User: Which surface does this 63-residue minibinder cover? Its target is the cellobiose-specific IIA component of a PTS system from Bacillota.

Target: MKFEQEIFELISHTGEARNNIFNALNEMMENNKEKSDEFLKLANQQMIEAHNMQTKLIQKDIEEDGINVSLLMVHAQDQFMTAMSEEFLVKKMIEMYGTIHALEAKVNV

Starting binder: MNPRQRRSLRWFPRAIRDFIRAVKEAREDPGGKLTPEEKVERVAHALLMLLMTESQFIFDLNH

A model of the two together, with the target as the first chain:
């Protein structure tokens, strides 16, 4: 299978990013903001690496006047777009959680 | 604008045009030169490249 390494790296970096995104949410829900921020940083680094793999695949498609499309490549792209959405939404959830907790502290005094 | 953003601004519109062309050629097939399998393959390839360049464009806007 051609471009197998780039496809597997795209999948792997995306999976690591998704894991770190959910760890960030979990840490924020435990009021561990510093660890949450560290997980978000790791997730962003993994998304950049996945984006770099996409760049390589697009360049190869242009240079070789079209590369073969495989189900694995479609899956890799599907997962990357899912991870982008999850990253955006989780960041918003973390913001909302912080707001909710600040309001709860004021009400429970 | 960084080089990644400049590439995305070129790649995404090109992928849109290529997808539209692939769909039109598959539907019209002037001269009857494509098998059903070739039509599906060409459209699927163009669609994947559209999705990949779209996701790059979105990523580069947010980073």
């Amino acid at each position: 299978m051609k471009f197998e390494q780039e496809i597997f790296e795209l999948i792997s970096h995306t999976g690591e990013a998704r894991n770190n995104i959910f760890n960030a949410l979990n840490e924020m829900m435990e009021n561990n903001k510093e660890k949450s921020d560290e997980f978000l940083k790791l997730a962003n680094q993994q998304m950049i690496e996945a984006h770099n793999m996409q760049t390589k695949l697009i360049q190869k498609d242009i240079e070789e006047d079209g590369i073969n499309v495989s189900l694995l490549m479609v899956h890799a792209q599907d997962q990357f777009m899912t991870a982008m959405s999850e990253e955006f939404l989780v960041k918003k959830m973390i913001e909302m959680y912080g707001t909710i907790h600040a309001l709860e502290a004021k009400v429970n005094v | 604008m960084n080089p990644r953003q400049r590439r995305s601004l070129r790649w995404f519109p090109r992928a849109i045009r290529d997808f539209i062309r692939a769909v039109k050629e598959a539907r019209e097939d002037p001269g009857g030169k494509l098998t059903p399998e070739e039509k599906v393959e060409r459209v699927a390839h163009a669609l994947l490249m559209l999705l990949m360049t779209e996701s790059q464009f979105i990523f580069d806007l947010n980073h």

Advisor: The modelled site runs along the target's helices and a connecting loop, mixing hydrophobic and polar side chains. All structures and outcomes here are computed predictions, not laboratory measurements. Each mutant is compared with the template, the best design so far. At first that is the starting binder, which has no reliable placement on the target.

User: What does R14A/H45L do?

Advisor: Predicted affinity is about the same, so the template stays. The binder's L45, in its second helix, lies against target loop residues G66, I67 and V69, while A14, in its first helix, makes no lasting contact. A plausible hydrophobic contact need not make a better design.

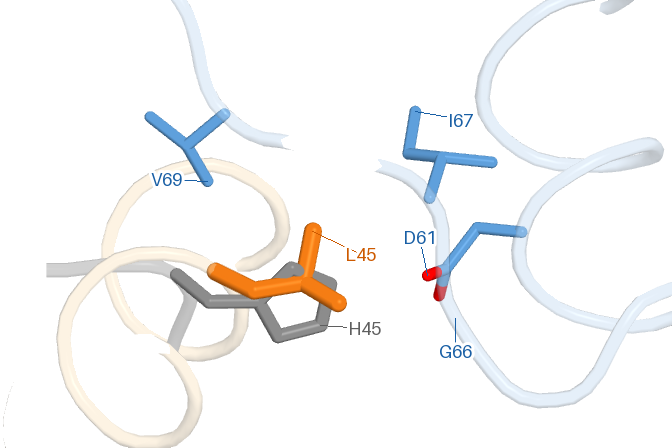
H45L with target D61, G66, I67 and V69, showing the old side chain in gray, the new one in orange and target residues in blue. The close-ups each come from a single predicted structure, whose polar contacts are dashed; the discussion ignores those that don't recur across predictions.

User: And W11R/I58M?

Advisor: This mutant is inferior by the score. The binder trades an aromatic ring in its first helix for a positive charge, and a branched side chain in its second for a flexible one. Neither design docks convincingly, so contacts cannot explain the drop.

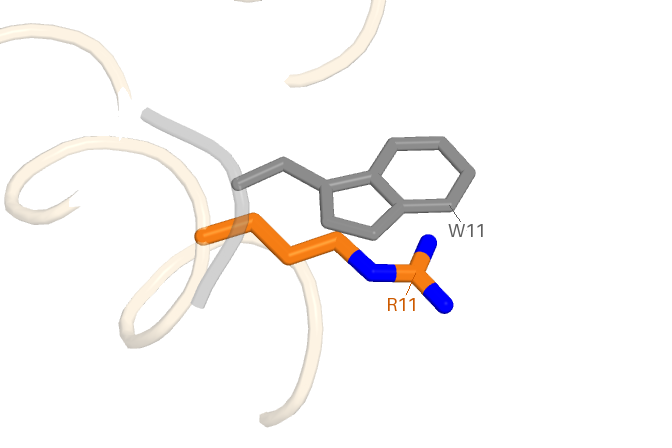
W11R, with the old binder overlaid on the new pose and no target residue near enough to draw.

User: What about W11R/M49V?

Advisor: It is expected to be a weaker binder. The same arginine now comes with a shorter side chain in the second helix. Valine suits helices less well than methionine, which may contribute, but the placement remains uncertain.

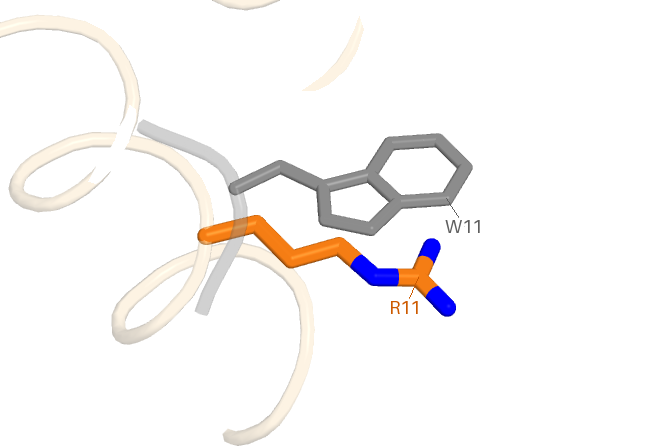
W11R, with the old binder superimposed on the new pose and no target residue within drawing range.

User: How does W11M/F59H fare?

Advisor: Predicted affinity is lower. The binder gives up two large hydrophobic rings, possibly leaving less surface to bury, though there is no dependable pose to check that against.

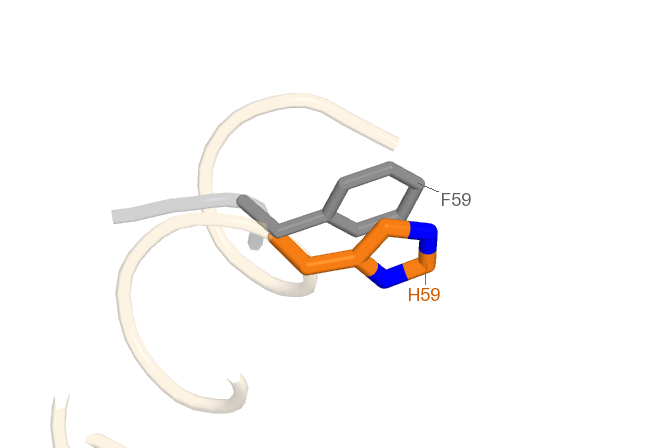
F59H, with the old binder laid over the new pose and no target residue close enough to show.

User: And M52F/F59I?

Advisor: By the score, it is inferior. Both positions in the binder's second helix stay hydrophobic but change shape. With the docking unresolved, neither substitution can be singled out.

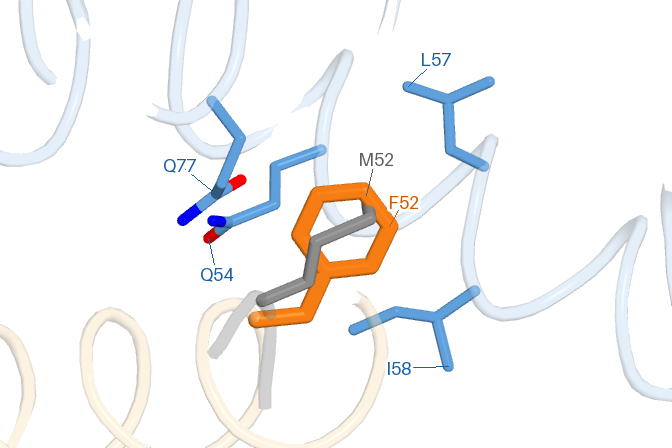
M52F with target Q54, L57, I58 and Q77.

User: What happens with M49N/M52N?

Advisor: A weaker binder is expected. Two methionines about a helical turn apart become short, polar asparagines. That could remove a hydrophobic patch, although this mutant has no trustworthy placement either.

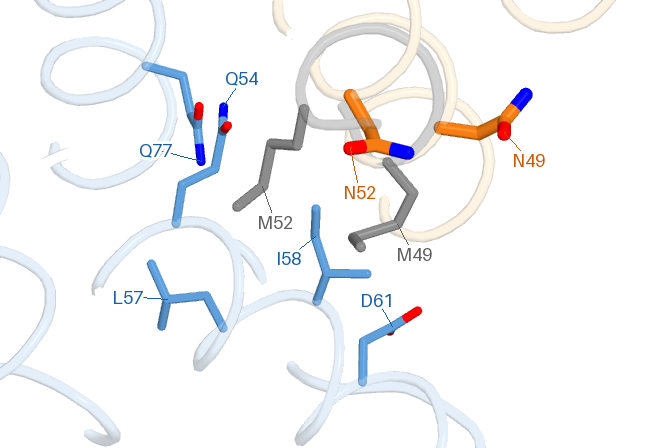
M52N and M49N with target Q54, L57, I58, D61 and Q77.

User: And M52N/I58L?

Advisor: Its predicted affinity is lower, and the starting binder remains the template. The binder's I58L is conservative, which makes the loss of M52 a natural suspect, but the two are not separated and no settled pose supports the guess.

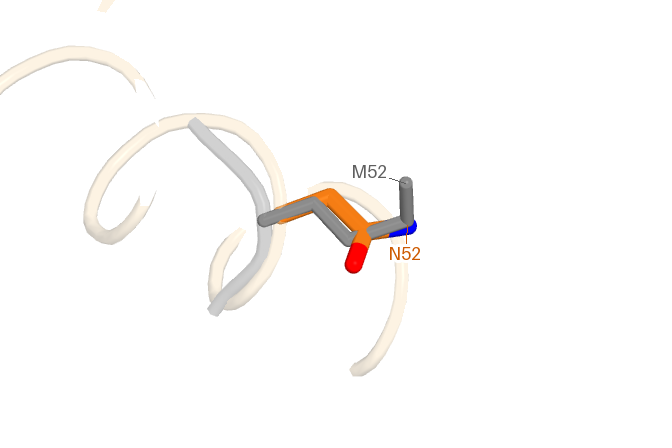
M52N, with the old binder overlaid on the new pose and no target residue near enough to draw.

User: What does E54M/Q56N do?

Advisor: Predicted affinity is far higher, and this mutant becomes the template. The previously uncertain binder now has a defined placement. Its N56, in the second helix, hydrogen-bonds to target H51, Q54 and T55 and rests against target I58, while its M54 only grazes target M81.

An amide can both donate and accept hydrogen bonds, and asparagine's short reach appears to suit this polar cluster. Removing the glutamate's charge near a target methionine may also help, so the credit belongs to the pair.

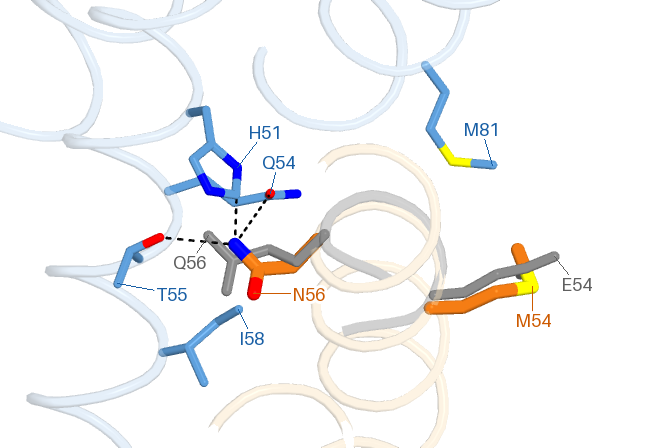
Q56N and E54M with target H51, Q54, T55, I58 and M81.

User: How about R7F/L51K?

Advisor: It is far inferior by the score. In the first helix, the binder's R7 only brushes target T55, whereas F7 lies against T55, I58 and Q59. In the second, L51 makes a backbone hydrogen bond with target Q77, whereas K51 leans on Q77 and forms a salt bridge with target D78.

The binder's R4 and M52 gain contacts too, but its W11 loses its packing against target T55, I58 and Q59, the very residues F7 takes over. Displacing the tryptophan may cost more than the new contacts return, as may bringing a charged lysine into the interface.

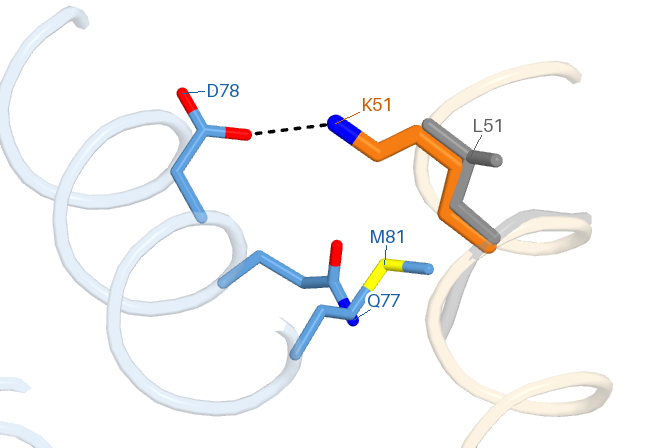
L51K with target Q77, D78 and M81.

User: And R4K/N56Q?

Advisor: This one is expected to bind more weakly. The binder's K4 just reaches target H51, where R4 has no stable contact. Its Q56 keeps the hydrogen bond to target T55 and touches H51 and I58, but the hydrogen bonds to H51 and Q54 disappear. Elsewhere, binder M52 gains target L57 and binder A44 loses target V69. Glutamine's extra methylene probably puts the amide out of register, though R4K may share the blame.

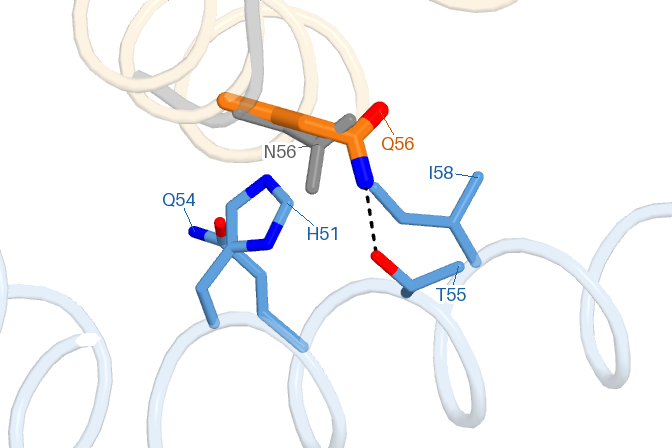
N56Q with target H51, Q54, T55 and I58.

User: What about K33D/H63R?

Advisor: It is superior by the score, and both substitutions carry forward. At the binder's C-terminus, H63 hardly reaches target N44 and E87, while R63 hydrogen-bonds to N44 and forms a salt bridge with E87. The long, positive side chain plausibly explains the gain, despite the like charge of target K91 nearby and the loss of packing between binder S55 and target F80. Binder loop position 33 makes no consistent contact as either residue, but an indirect effect is possible.

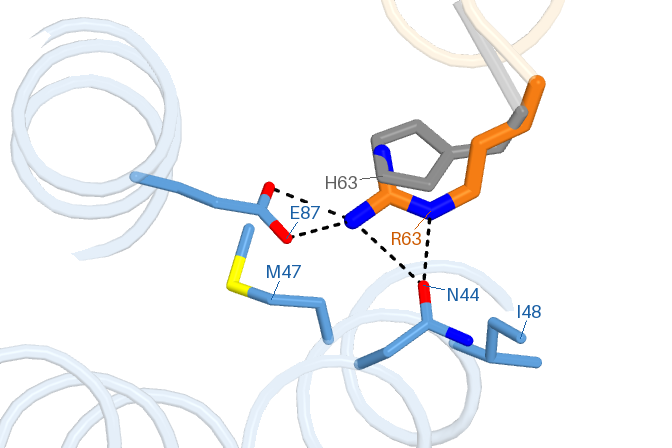
H63R with target N44, M47, I48 and E87.

User: How does S55M/F59L compare?

Advisor: Predicted affinity is far lower, and the binder no longer docks reliably. In the template's second helix, S55 hydrogen-bonds to target Q54 and Q77 and touches M84, while F59 sits among target M47, I48, H51, F80 and M84. Methionine lacks serine's hydroxyl and needs more room, and leucine offers less surface than the phenyl ring. Either change could unseat the helix.

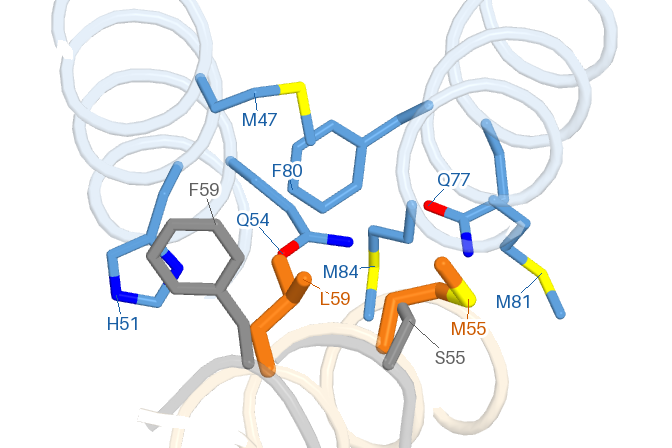
F59L and S55M, with the mutant overlaid on the earlier design's pose beside target M47, H51, Q54, Q77, F80, M81 and M84.

User: And L48N/D60Q?

Advisor: A much weaker binder is expected. The binder's L48, in the second helix, nestles against target V69, M73 and Q77, but N48 keeps only V69. Its Q60 preserves D60's hydrogen bond to target H51 and adds packing there.

Binder R4 and H45 pick up contacts, yet M52 loses target I67 and M73, and S55 loses target M84. A polar amide on a largely hydrophobic patch looks the likelier cause, although the lost charge of D60 could matter too.

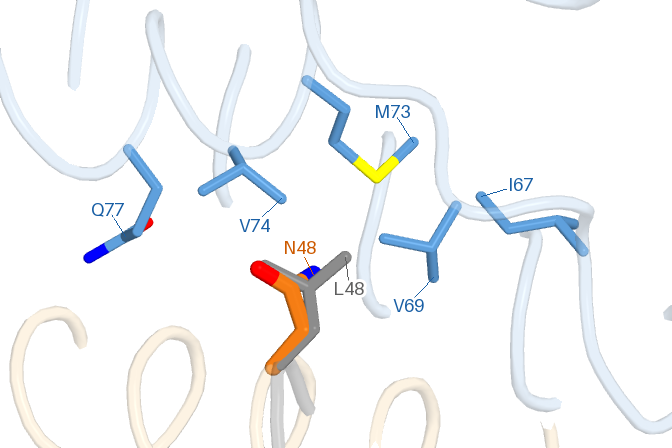
L48N with target I67, V69, M73, V74 and Q77.

User: What does W11R/M49L/S55T do?

Advisor: By the score it is far inferior. The binder's W11 spans target T55, I58, Q59 and I62, while R11 keeps I58 and I62, hydrogen-bonds to Q59 and loses T55. Binder L49 touches target I58 and D61, just as M49 does.

The binder's new T55 packs more widely than serine, against target Q54, F80, M81 and M84, and keeps the hydrogen bond to Q77 but not to Q54. Binder N56 also loses its bond to target Q54, and binder L48 parts from target Q77. The added methyl may disturb the polar network, and arginine may cover its patch less well than tryptophan.

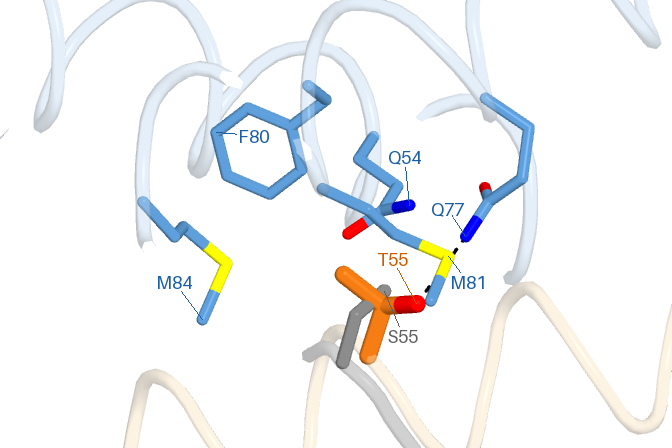
S55T with target Q54, Q77, F80, M81 and M84.

User: And W11L/R14M/N56H?

Advisor: Predicted affinity is much lower. The binder's L11 only skims target I58 and I62, and M14 loses R14's light touch on I62. Its H56 presses against target H51, Q54, T55 and I58 and hydrogen-bonds to H51 and T55, but no longer to Q54.

Binder H45 and L48 gain contacts, while M52 loses target I67 and its backbone hydrogen bond with Q54, and S55 loses target M84. Too little bulk at binder position 11 and too much at 56 is a reasonable reading, though neither is isolated.

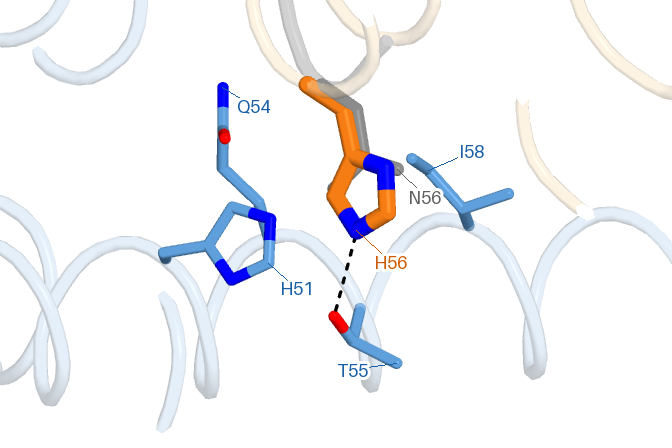
N56H with target H51, Q54, T55 and I58.

User: What about P13L/D18R/A26V?

Advisor: It is expected to be a far stronger binder, and it becomes the template. None of these first-helix positions holds a contact with the target before or after. Binder H45 gains packing against target V69 and binder S55 loses target M84, which hardly explains so large a change. Proline lacks the backbone NH that helical hydrogen bonding needs, so replacing it may steady the fold, but the other two substitutions could also contribute.

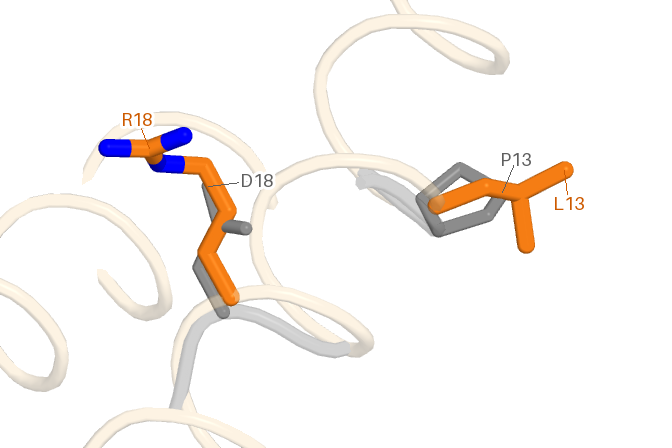
P13L and D18R, with no target residue near enough to draw.

User: Which design is best overall?

Advisor: The one carrying P13L/D18R/A26V/K33D/E54M/Q56N/H63R. It is far superior to the start by the score, and its interface is predicted with confidence.

Final binder: MNPRQRRSLRWFLRAIRRFIRAVKEVREDPGGDLTPEEKVERVAHALLMLLMTMSNFIFDLNR

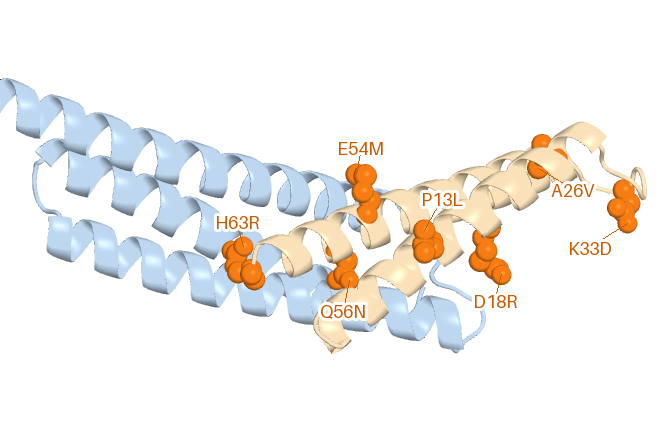
The whole final complex, with the target in pale blue, the binder in pale orange and side chains that differ from the start as orange spheres.

User: So what does this target want from a binder?

Advisor: The predictions favor a helix with a compact polar centre between hydrophobic groups. At the centre, the binder's small S55 and N56 hydrogen-bond to the cluster of target H51, Q54, T55 and Q77. On one side, binder L48, M49 and M52 cover target L57, I58, I67, V69 and M73. On the other, the binder's aromatic F59 meets target M47, I48, F80 and M84, with a positive R63 beyond it reaching target E87. The first helix lays W11's broad ring across target T55, I58, Q59 and I62, and may work better without a proline in its middle.

The predictions disfavor mutants that enlarge binder positions 55 or 56, put polar or charged residues at 48, 51 or 52, or replace W11 or F59, even when new contacts appear. Because the substitutions come in groups, each preference at a single position remains an inference.